# Nanobody variants against a cyclophilin-like domain-containing protein

The target is a cyclophilin-like domain-containing protein from *Intestinibaculum porci*.

Target sequence: MKKLLTVLLVLGLWGCSSKKDTGSDTNNQENVKVEEKQQAKTMTLSVNKQKYKVTLLSNKSANSLLSIAPIELNCAKDRHGYYCELDNALNVADKTAGAMKKGDLYVKGGHTLYIATKAETLNTKITRLGTIDEKGVDALAKSDGVGTINK

Starting nanobody, numbered sequentially along the chain: QVQLQESGGGLVQAGGSLRLSCAASGRTSSIFAMGWFRQAPGKEREFVATISLASGNTYYTDSVKGRFTISRDNAKNTVYLQMNSLKPDDTAVYYCAAGRYFRKGMTKESDYAYWGQGTQVTVSS

Here is the predicted structure of the unmutated complex.
Amino acid sequence: MKKLLTVLLVLGLWGCSSKKDTGSDTNNQENVKVEEKQQAKTMTLSVNKQKYKVTLLSNKSANSLLSIAPIELNCAKDRHGYYCELDNALNVADKTAGAMKKGDLYVKGGHTLYIATKAETLNTKITRLGTIDEKGVDALAKSDGVGTINK
Amino acid sequence: QVQLQESGGGLVQAGGSLRLSCAASGRTSSIFAMGWFRQAPGKEREFVATISLASGNTYYTDSVKGRFTISRDNAKNTVYLQMNSLKPDDTAVYYCAAGRYFRKGMTKESDYAYWGQGTQVTVSS
Repeated sequence: MKKLLTVLLVLGLWGCSSKKDTGSDTNNQENVKVEEKQQAKTMTLSVNKQKYKVTLLSNKSANSLLSIAPIELNCAKDRHGYYCELDNALNVADKTAGAMKKGDLYVKGGHTLYIATKAETLNTKITRLGTIDEKGVDALAKSDGVGTINK
Repeated sequence: QVQLQESGGGLVQAGGSLRLSCAASGRTSSIFAMGWFRQAPGKEREFVATISLASGNTYYTDSVKGRFTISRDNAKNTVYLQMNSLKPDDTAVYYCAAGRYFRKGMTKESDYAYWGQGTQVTVSS
């Protein structure tokens, strides 16, 4: 049950070729595209020496967050969640937020990183980055809002 | 708002040492990193060193590694740059800067929200 995230990502190009089936009539390129099922990129949120999973979406904005890690953040709370100001902008592809869930990770205006603390519908334009383990959100609620996001 | 005040600049002979100080005042709870940039005559301002006010982690530009040490005194809201084995090429105006987060590789001016007025360091042959 415990998903142990290996720090060492073994990206076998052969995830495609070591698989079970080799279709004979279709070009094996279709089977070789097993890479479409590769694991989502993850990061680790650390709060009070405890580690929680961050699952990233596959987009440029999430990659820009990954590129600046490890990063130490000082977050504050408002009615939507925890927010952490970045002086350096992340890549953005803003869309109307819509339905949010506890643990949703997004950026507003490229500079304000948000961690949603509740379900709600938002009409603001934001860029989604991924999700944080709900226990990580709860841990921030019991801390001074200080955390570290690592690769 | 945060105000940054540098001190400790001056004239020193090559091979000598100086210690710069930067005291932060105002809403210091809004800062999470402090560092130093420098601008030599006729050059662009460049990153020197930065330190996390939370963890004490540091990051240096390559040309100062082993010679400069950044440190902090959180009780005084002050950071220091100990500069040893100074060279004429270290001659510059040194600026203190403060940011709202910390990461290694935090080397761009856009990473820092607050700036001091600078202090002159001159290293003579």

All structures and binding outcomes here are predicted by computation, not measured.

## 1. Phe32Leu + Ser55His + Tyr101His

In the starting nanobody, Phe32 (CDR1) rests against target Glu72, Leu73, Asn74 and Val146, Ser55 (CDR2) hydrogen-bonds to Glu72, and Tyr101 (CDR3) contacts Ile71, Leu86 and Asp87. The variant ranks higher and becomes the best design so far.

Leu32 keeps the phenylalanine's contacts except Val146. His55 both hydrogen-bonds to Glu72 and lies against it, while His101 loses Leu86 but gains a hydrogen bond to Asp87. Elsewhere in the binder, Ser30 gains a backbone hydrogen bond to Asn74, Ala54 meets Val146, and Asn57 loses its bond to Glu72. A better fit around Glu72 may explain the gain, though no mutation is isolated.

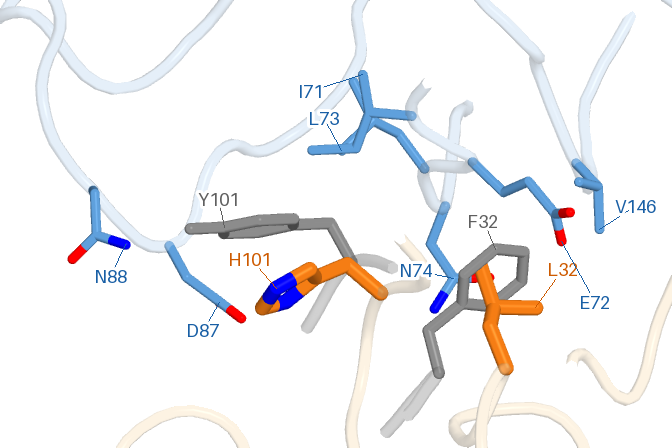
Tyr101His and Phe32Leu, with old side chains gray, new ones orange, and target residues including Ile71, Glu72 and Asp87 blue. Throughout, dashed lines are the polar contacts of just the one model drawn; the text goes by what most predictions agree on, which may be fewer bonds.

## 2. Leu32Phe

Phenylalanine returns in place of Leu32, which contacts target Glu72, Leu73 and Asn74. The variant scores far below the best design so far. No reliable binding pose emerges, suggesting that the rigid ring suits this strand less well than the smaller leucine.

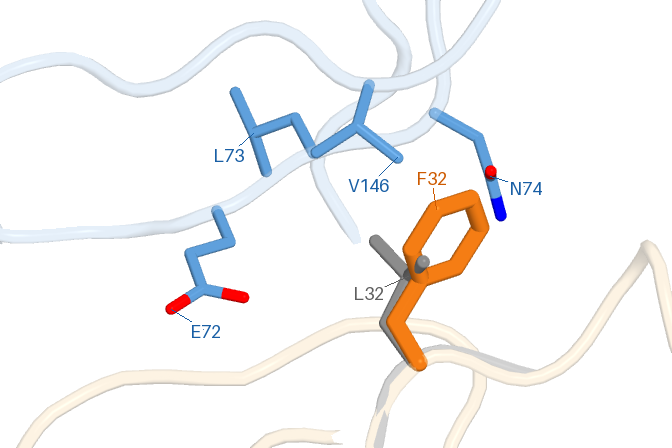
Leu32Phe overlaid on the earlier pose, near target Glu72, Leu73, Asn74 and Val146.

## 3. Leu32Ala + Phe102Ile + Arg103Gln

Leu32 is shortened and two CDR3 residues change: Phe102, which lies against target Glu72 and shares a backbone-to-backbone hydrogen bond with it, and Arg103, which contacts Ile71. The combination ranks far lower. It cannot be placed confidently, perhaps because three smaller side chains cover too little of the target.

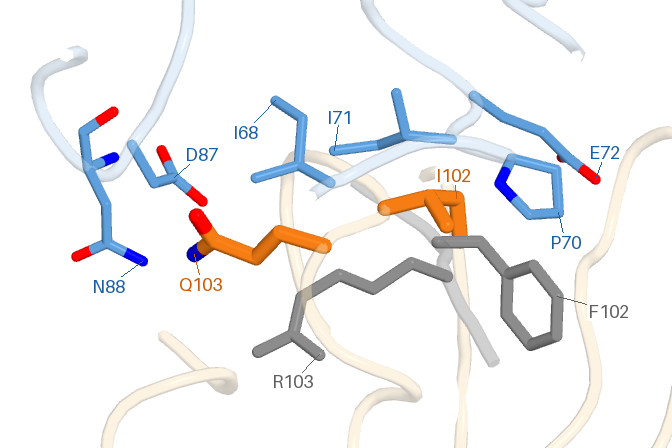
Arg103Gln and Phe102Ile overlaid on the earlier pose, near target Ile68, Ile71 and Glu72.

## 4. His101Arg

Arginine replaces His101, which touches target Ile71 and hydrogen-bonds to Asp87. This is predicted to destabilize the complex greatly, and the pose becomes uncertain. Although arginine could pair with aspartate, a ring against Ile71 may matter more than charge.

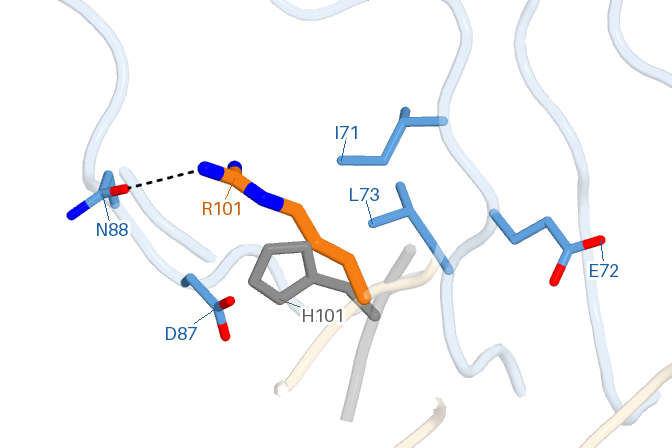
His101Arg beside target Ile71, Asp87 and Asn88.

## 5. Leu32Tyr

Tyrosine takes the place of Leu32 over target Glu72, Leu73 and Asn74. Predicted binding is much weaker. As in variant 2, there is no dependable pose, consistent with limited room for an aromatic ring.

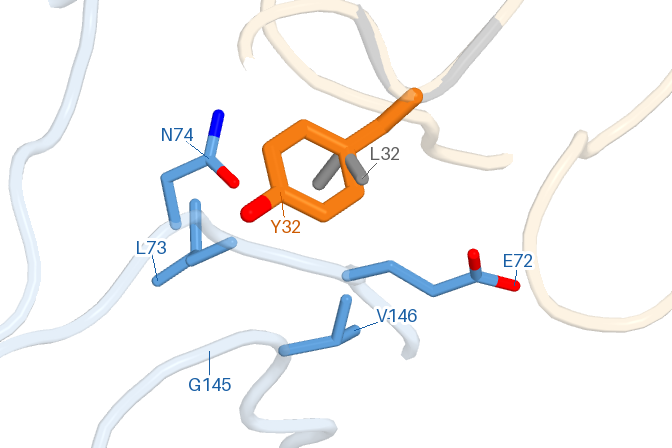
Leu32Tyr overlaid on the earlier pose, near target Glu72, Asn74 and Val146.

## 6. Ser29His + Arg100Tyr + Phe102Tyr

Binder Ser29 (CDR1) grazes target Asn74, Arg100 (CDR3) forms a salt bridge with Asp87, and Phe102 lies against Glu72. Replacing all three ranks lower. His29 makes no lasting contact, Tyr100 only brushes Asn74 and Asp87, and Tyr102 preserves the phenylalanine's interactions. The lost salt bridge is a plausible cause, but is not tested alone.

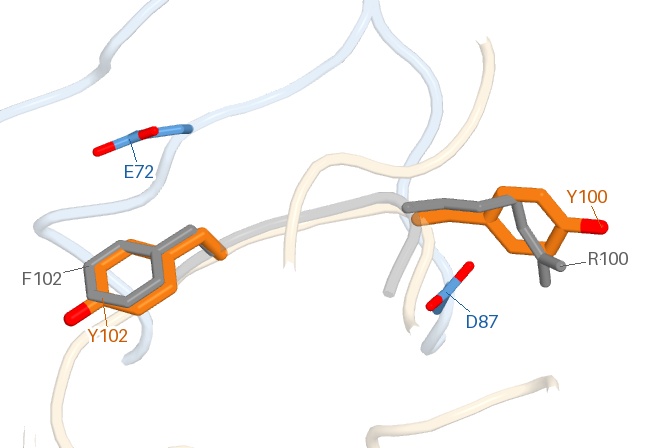
Phe102Tyr and Arg100Tyr beside target Glu72 and Asp87.

## 7. Leu32Phe + His55Thr + His101Tyr

These mutations alter Leu32 on the target's Glu72 strand, His55 at Glu72 itself, and His101 at Ile71 and Asp87. The variant scores below the best design so far.

Phe32 adds Val146, Thr55 keeps both interactions with Glu72, and Tyr101 adds Leu86 and Ala89 but lacks the hydrogen bond to Asp87. Binder Asn57 regains its bond to Glu72, while Ser30 loses its bond to Asn74. Given variant 2, Phe32 may be the liability despite its wider contact.

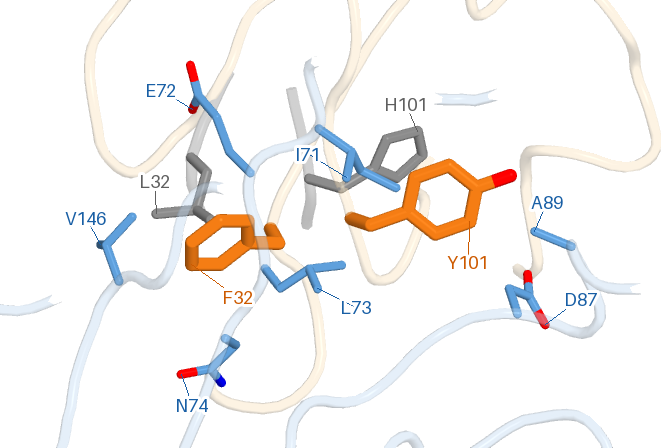
His101Tyr and Leu32Phe beside target Ile71, Asp87, Ala89 and Val146.

## 8. His55Gln

Glutamine replaces His55, which rests on target Glu72 and hydrogen-bonds to it. The variant ranks about level, and histidine is retained. Gln55 still touches Glu72 but bonds to target Thr148 instead, so one polar contact may compensate for the other.

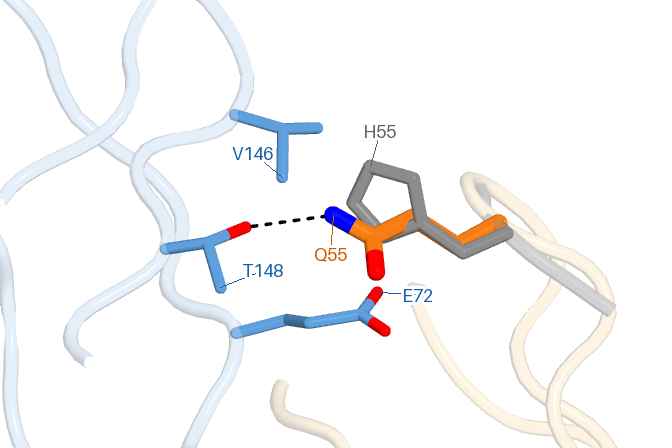
His55Gln beside target Glu72, Val146 and Thr148.

## 9. His101Tyr

His101, which contacts target Ile71 and hydrogen-bonds to Asp87, reverts to tyrosine. The variant is predicted to bind more tightly and becomes the best design so far, carrying Leu32 and His55 forward. Tyr101 touches both residues without the hydrogen bond, and Leu32 now also reaches Val146. The larger ring may cover hydrophobic Ile71 better, which suggests that variant 1 improves despite Tyr101His.

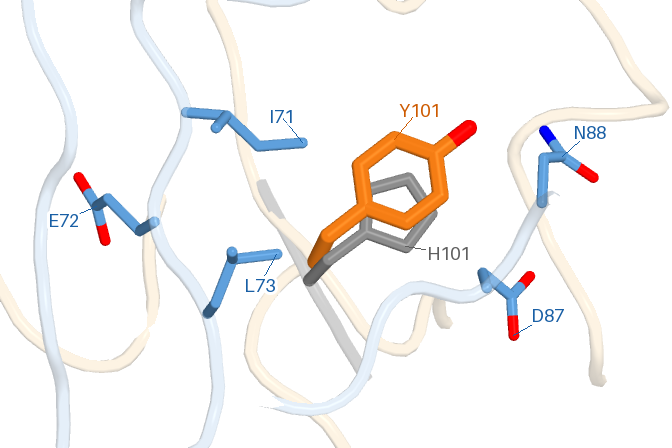
His101Tyr beside target Ile71, Asp87 and Asn88.

## 10. Ala54Gly + His55Ser + Phe102Leu

Binder Ala54 (CDR2) touches target Val146, while His55 and Phe102 both engage Glu72. Shrinking all three ranks far lower. The model finds no convincing pose, possibly because packing is lost and glycine loosens CDR2.

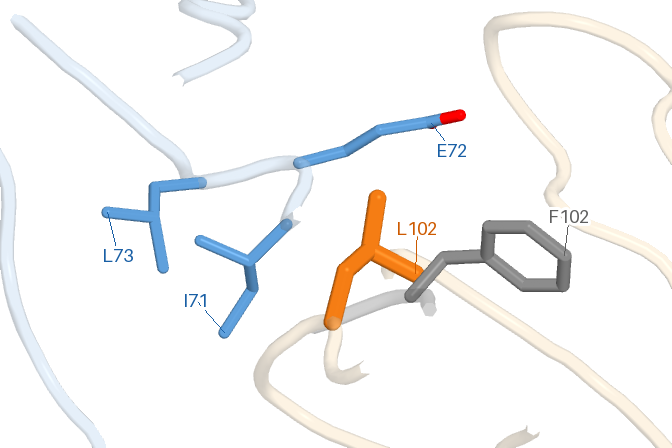
Phe102Leu overlaid on the earlier pose, near target Ile71, Glu72 and Leu73.

## 11. Ser52Trp

Tryptophan replaces Ser52 (CDR2), a hydrogen-bond partner of target Glu72. The mutation is predicted to destabilize the complex severely. No reliable pose remains, probably because the hydroxyl is gone and the indole crowds the site.

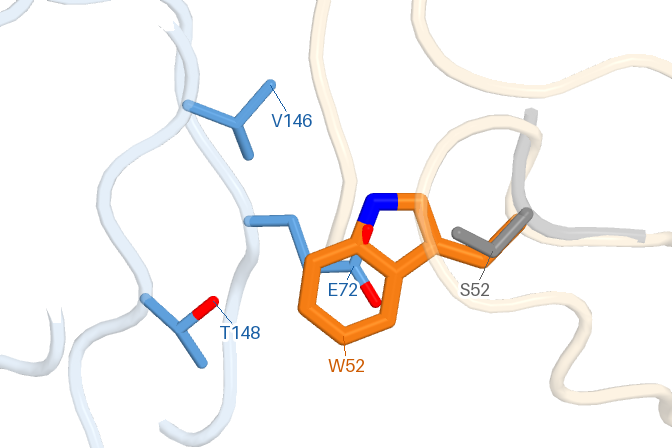
Ser52Trp overlaid on the earlier pose, near target Glu72, Val146 and Thr148.

## 12. Ser52Lys

The same serine, bonded to target Glu72, becomes lysine. This variant scores far below the best design so far, and its placement is uncertain. A complementary charge apparently cannot make up for a long side chain where a short hydroxyl fits.

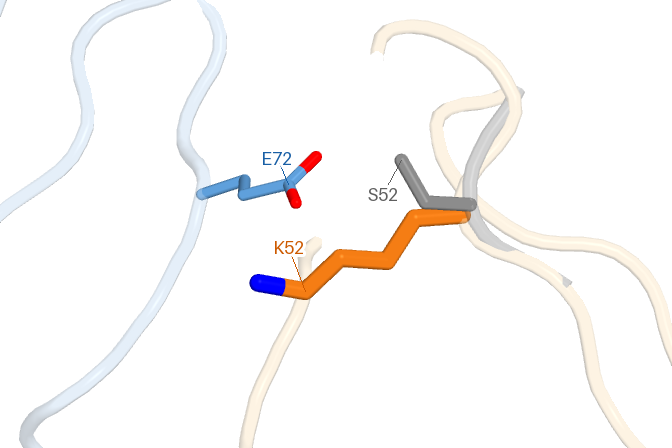
Ser52Lys overlaid on the earlier pose, near target Glu72.

## 13. Leu32Ile + Tyr101Trp + Phe102Tyr

Related side chains replace Leu32 at the target's Glu72 strand and Val146, Tyr101 at Ile71 and Asp87, and Phe102 at Glu72. The variant ranks far lower.

Binder Ile32 and Ala54 both lose Val146, Trp101 adds Ile68 and Leu86, and Tyr102 keeps its hold on Glu72. Binder Asn57 also bonds to Glu72, and Arg100 reaches Glu85. Separation from Val146 may contribute, but the contacts do not readily explain so large a drop.

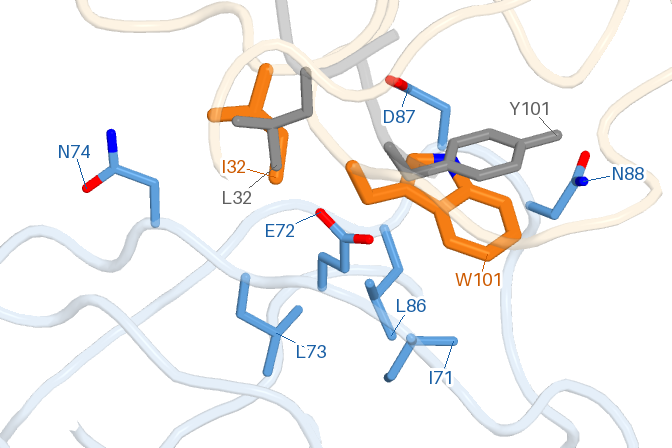
Tyr101Trp and Leu32Ile beside target Ile71, Glu72, Leu86 and Asp87.

## 14. Leu32Gln + His55Arg + Arg100His

Binder Leu32 spans the target's Glu72 strand and Val146, His55 bonds to Glu72, and Arg100 pairs with Asp87. With all three replaced, the nanobody is predicted to bind much more weakly. It has no trustworthy pose; a polar group at position 32 and a disrupted salt bridge could both contribute.

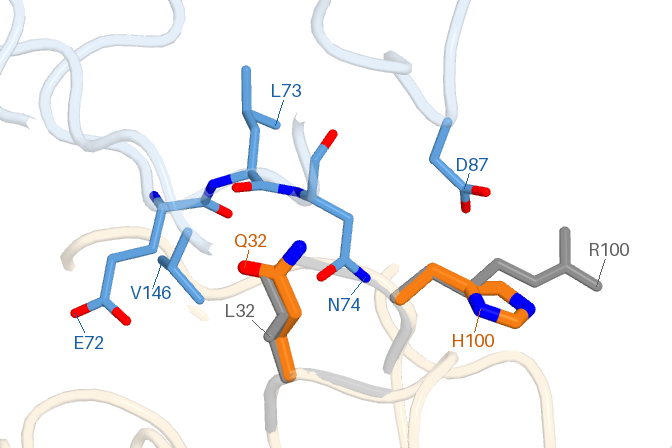
Leu32Gln and Arg100His overlaid on the earlier pose, near target Glu72, Asp87 and Val146.

## 15. Ala54Arg

Arginine replaces Ala54, which sits against target Val146. The variant ranks far lower. Arg54 still touches Val146, so the contacts leave the drop unexplained, though a long, charged side chain may be costly beside this hydrophobic residue.

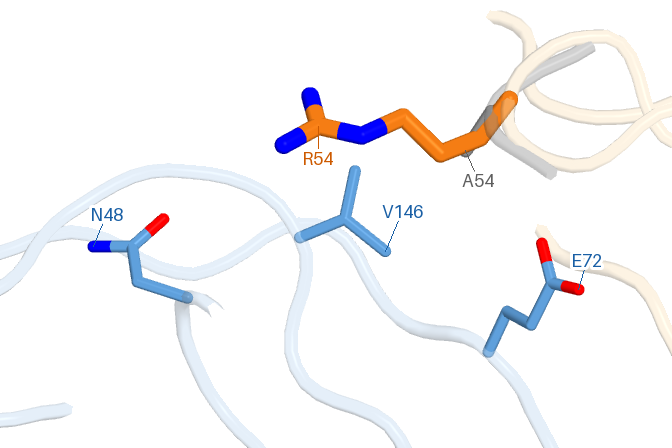
Ala54Arg beside target Asn48, Glu72 and Val146.

## 16. Phe102Asn

Phe102, which covers target Glu72 and pairs with its backbone, becomes asparagine. The predicted complex is strongly destabilized, with no well-defined pose. Asparagine could form the same backbone bond, so the ring probably supplies packing or holds CDR3 in shape.

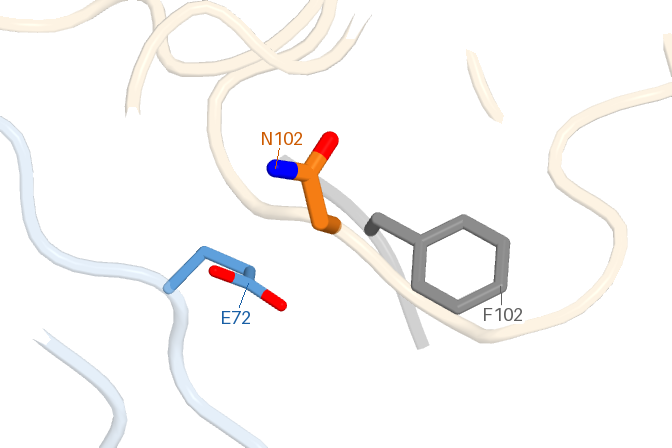
Phe102Asn beside target Glu72.

## 17. Ser30Arg + Leu32Phe + His55Ser

Binder Ser30 (CDR1) lightly touches target Asn74, Leu32 contacts the Glu72 strand and Val146, and His55 engages Glu72. The variant scores far below the best design so far.

The nanobody shifts on the target: Arg30 finds no stable partner, neither Phe32 nor Ala54 reaches Val146, and Ser55 keeps only the hydrogen bond. Undoing both retained mutations probably accounts for much of the loss, although Arg30 may add to it.

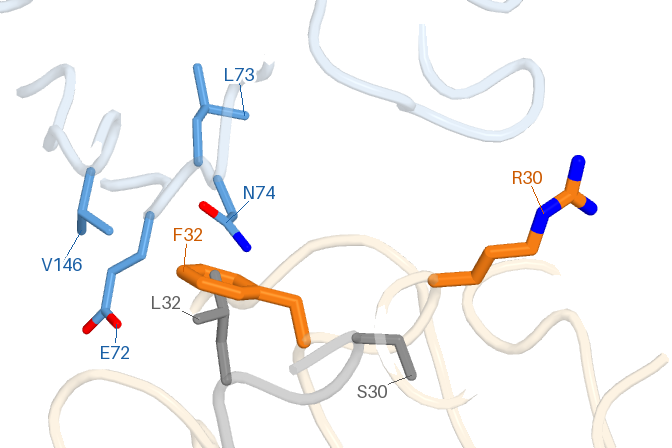
Leu32Phe and Ser30Arg beside target Glu72, Leu73, Asn74 and Val146.

## 18. Leu32Phe

Leu32, touching target Glu72, Leu73, Asn74 and Val146, becomes phenylalanine, now alongside Tyr101. The variant ranks far lower and cannot be placed reliably. Phe32 yields a pose with serine or threonine at position 55 but not with histidine, so the two rings may compete for room around Glu72.

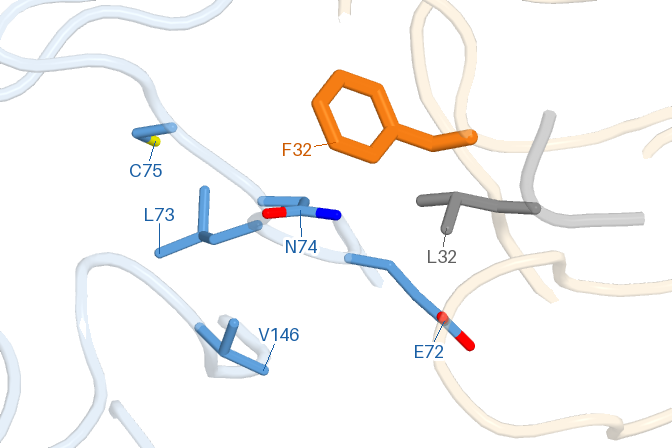
Leu32Phe beside target Glu72, Asn74, Cys75 and Val146.

## Overall best design and what the target favors

Variant 9, which differs from the start by Phe32Leu + Ser55His, is the overall best. It ranks far above the starting nanobody, and its interface is predicted with moderate confidence.

Final sequence: QVQLQESGGGLVQAGGSLRLSCAASGRTSSILAMGWFRQAPGKEREFVATISLAHGNTYYTDSVKGRFTISRDNAKNTVYLQMNSLKPDDTAVYYCAAGRYFRKGMTKESDYAYWGQGTQVTVSS

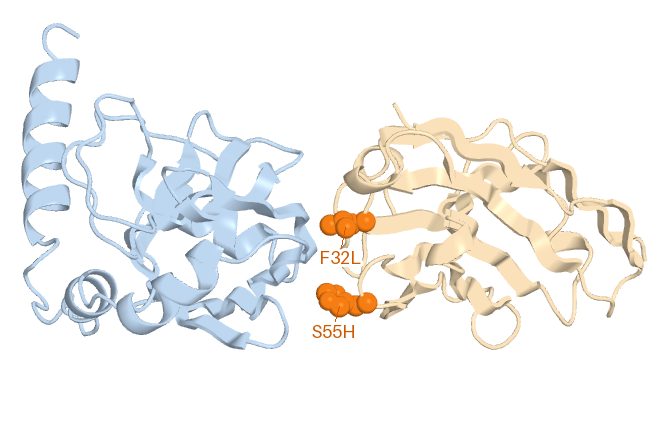
The final complex, with the target pale blue, the binder pale orange, and the Phe32Leu and Ser55His side chains as orange spheres.

The predictions favor a binder that surrounds target Glu72, using a small hydrogen-bonding serine at position 52, histidine or glutamine at 55, and a phenylalanine at 102 that also pairs with the strand's backbone. Nearby, leucine at binder position 32 and alanine at 54 provide compact nonpolar contact with target Val146.

Toward target Ile71 and Asp87, tyrosine is preferred at binder position 101 over histidine and especially arginine. Binder Arg100 forms the salt bridge to Asp87, and Arg103 touches Ile71 and bonds to the Ile68 backbone, although neither arginine is tested alone.

The predictions disfavor aromatic rings at 32, particularly alongside His55, as well as bulky or long charged residues at 52, arginine at 54, and a small polar residue at 102. Fit appears to matter more here than added charge or additional contacts.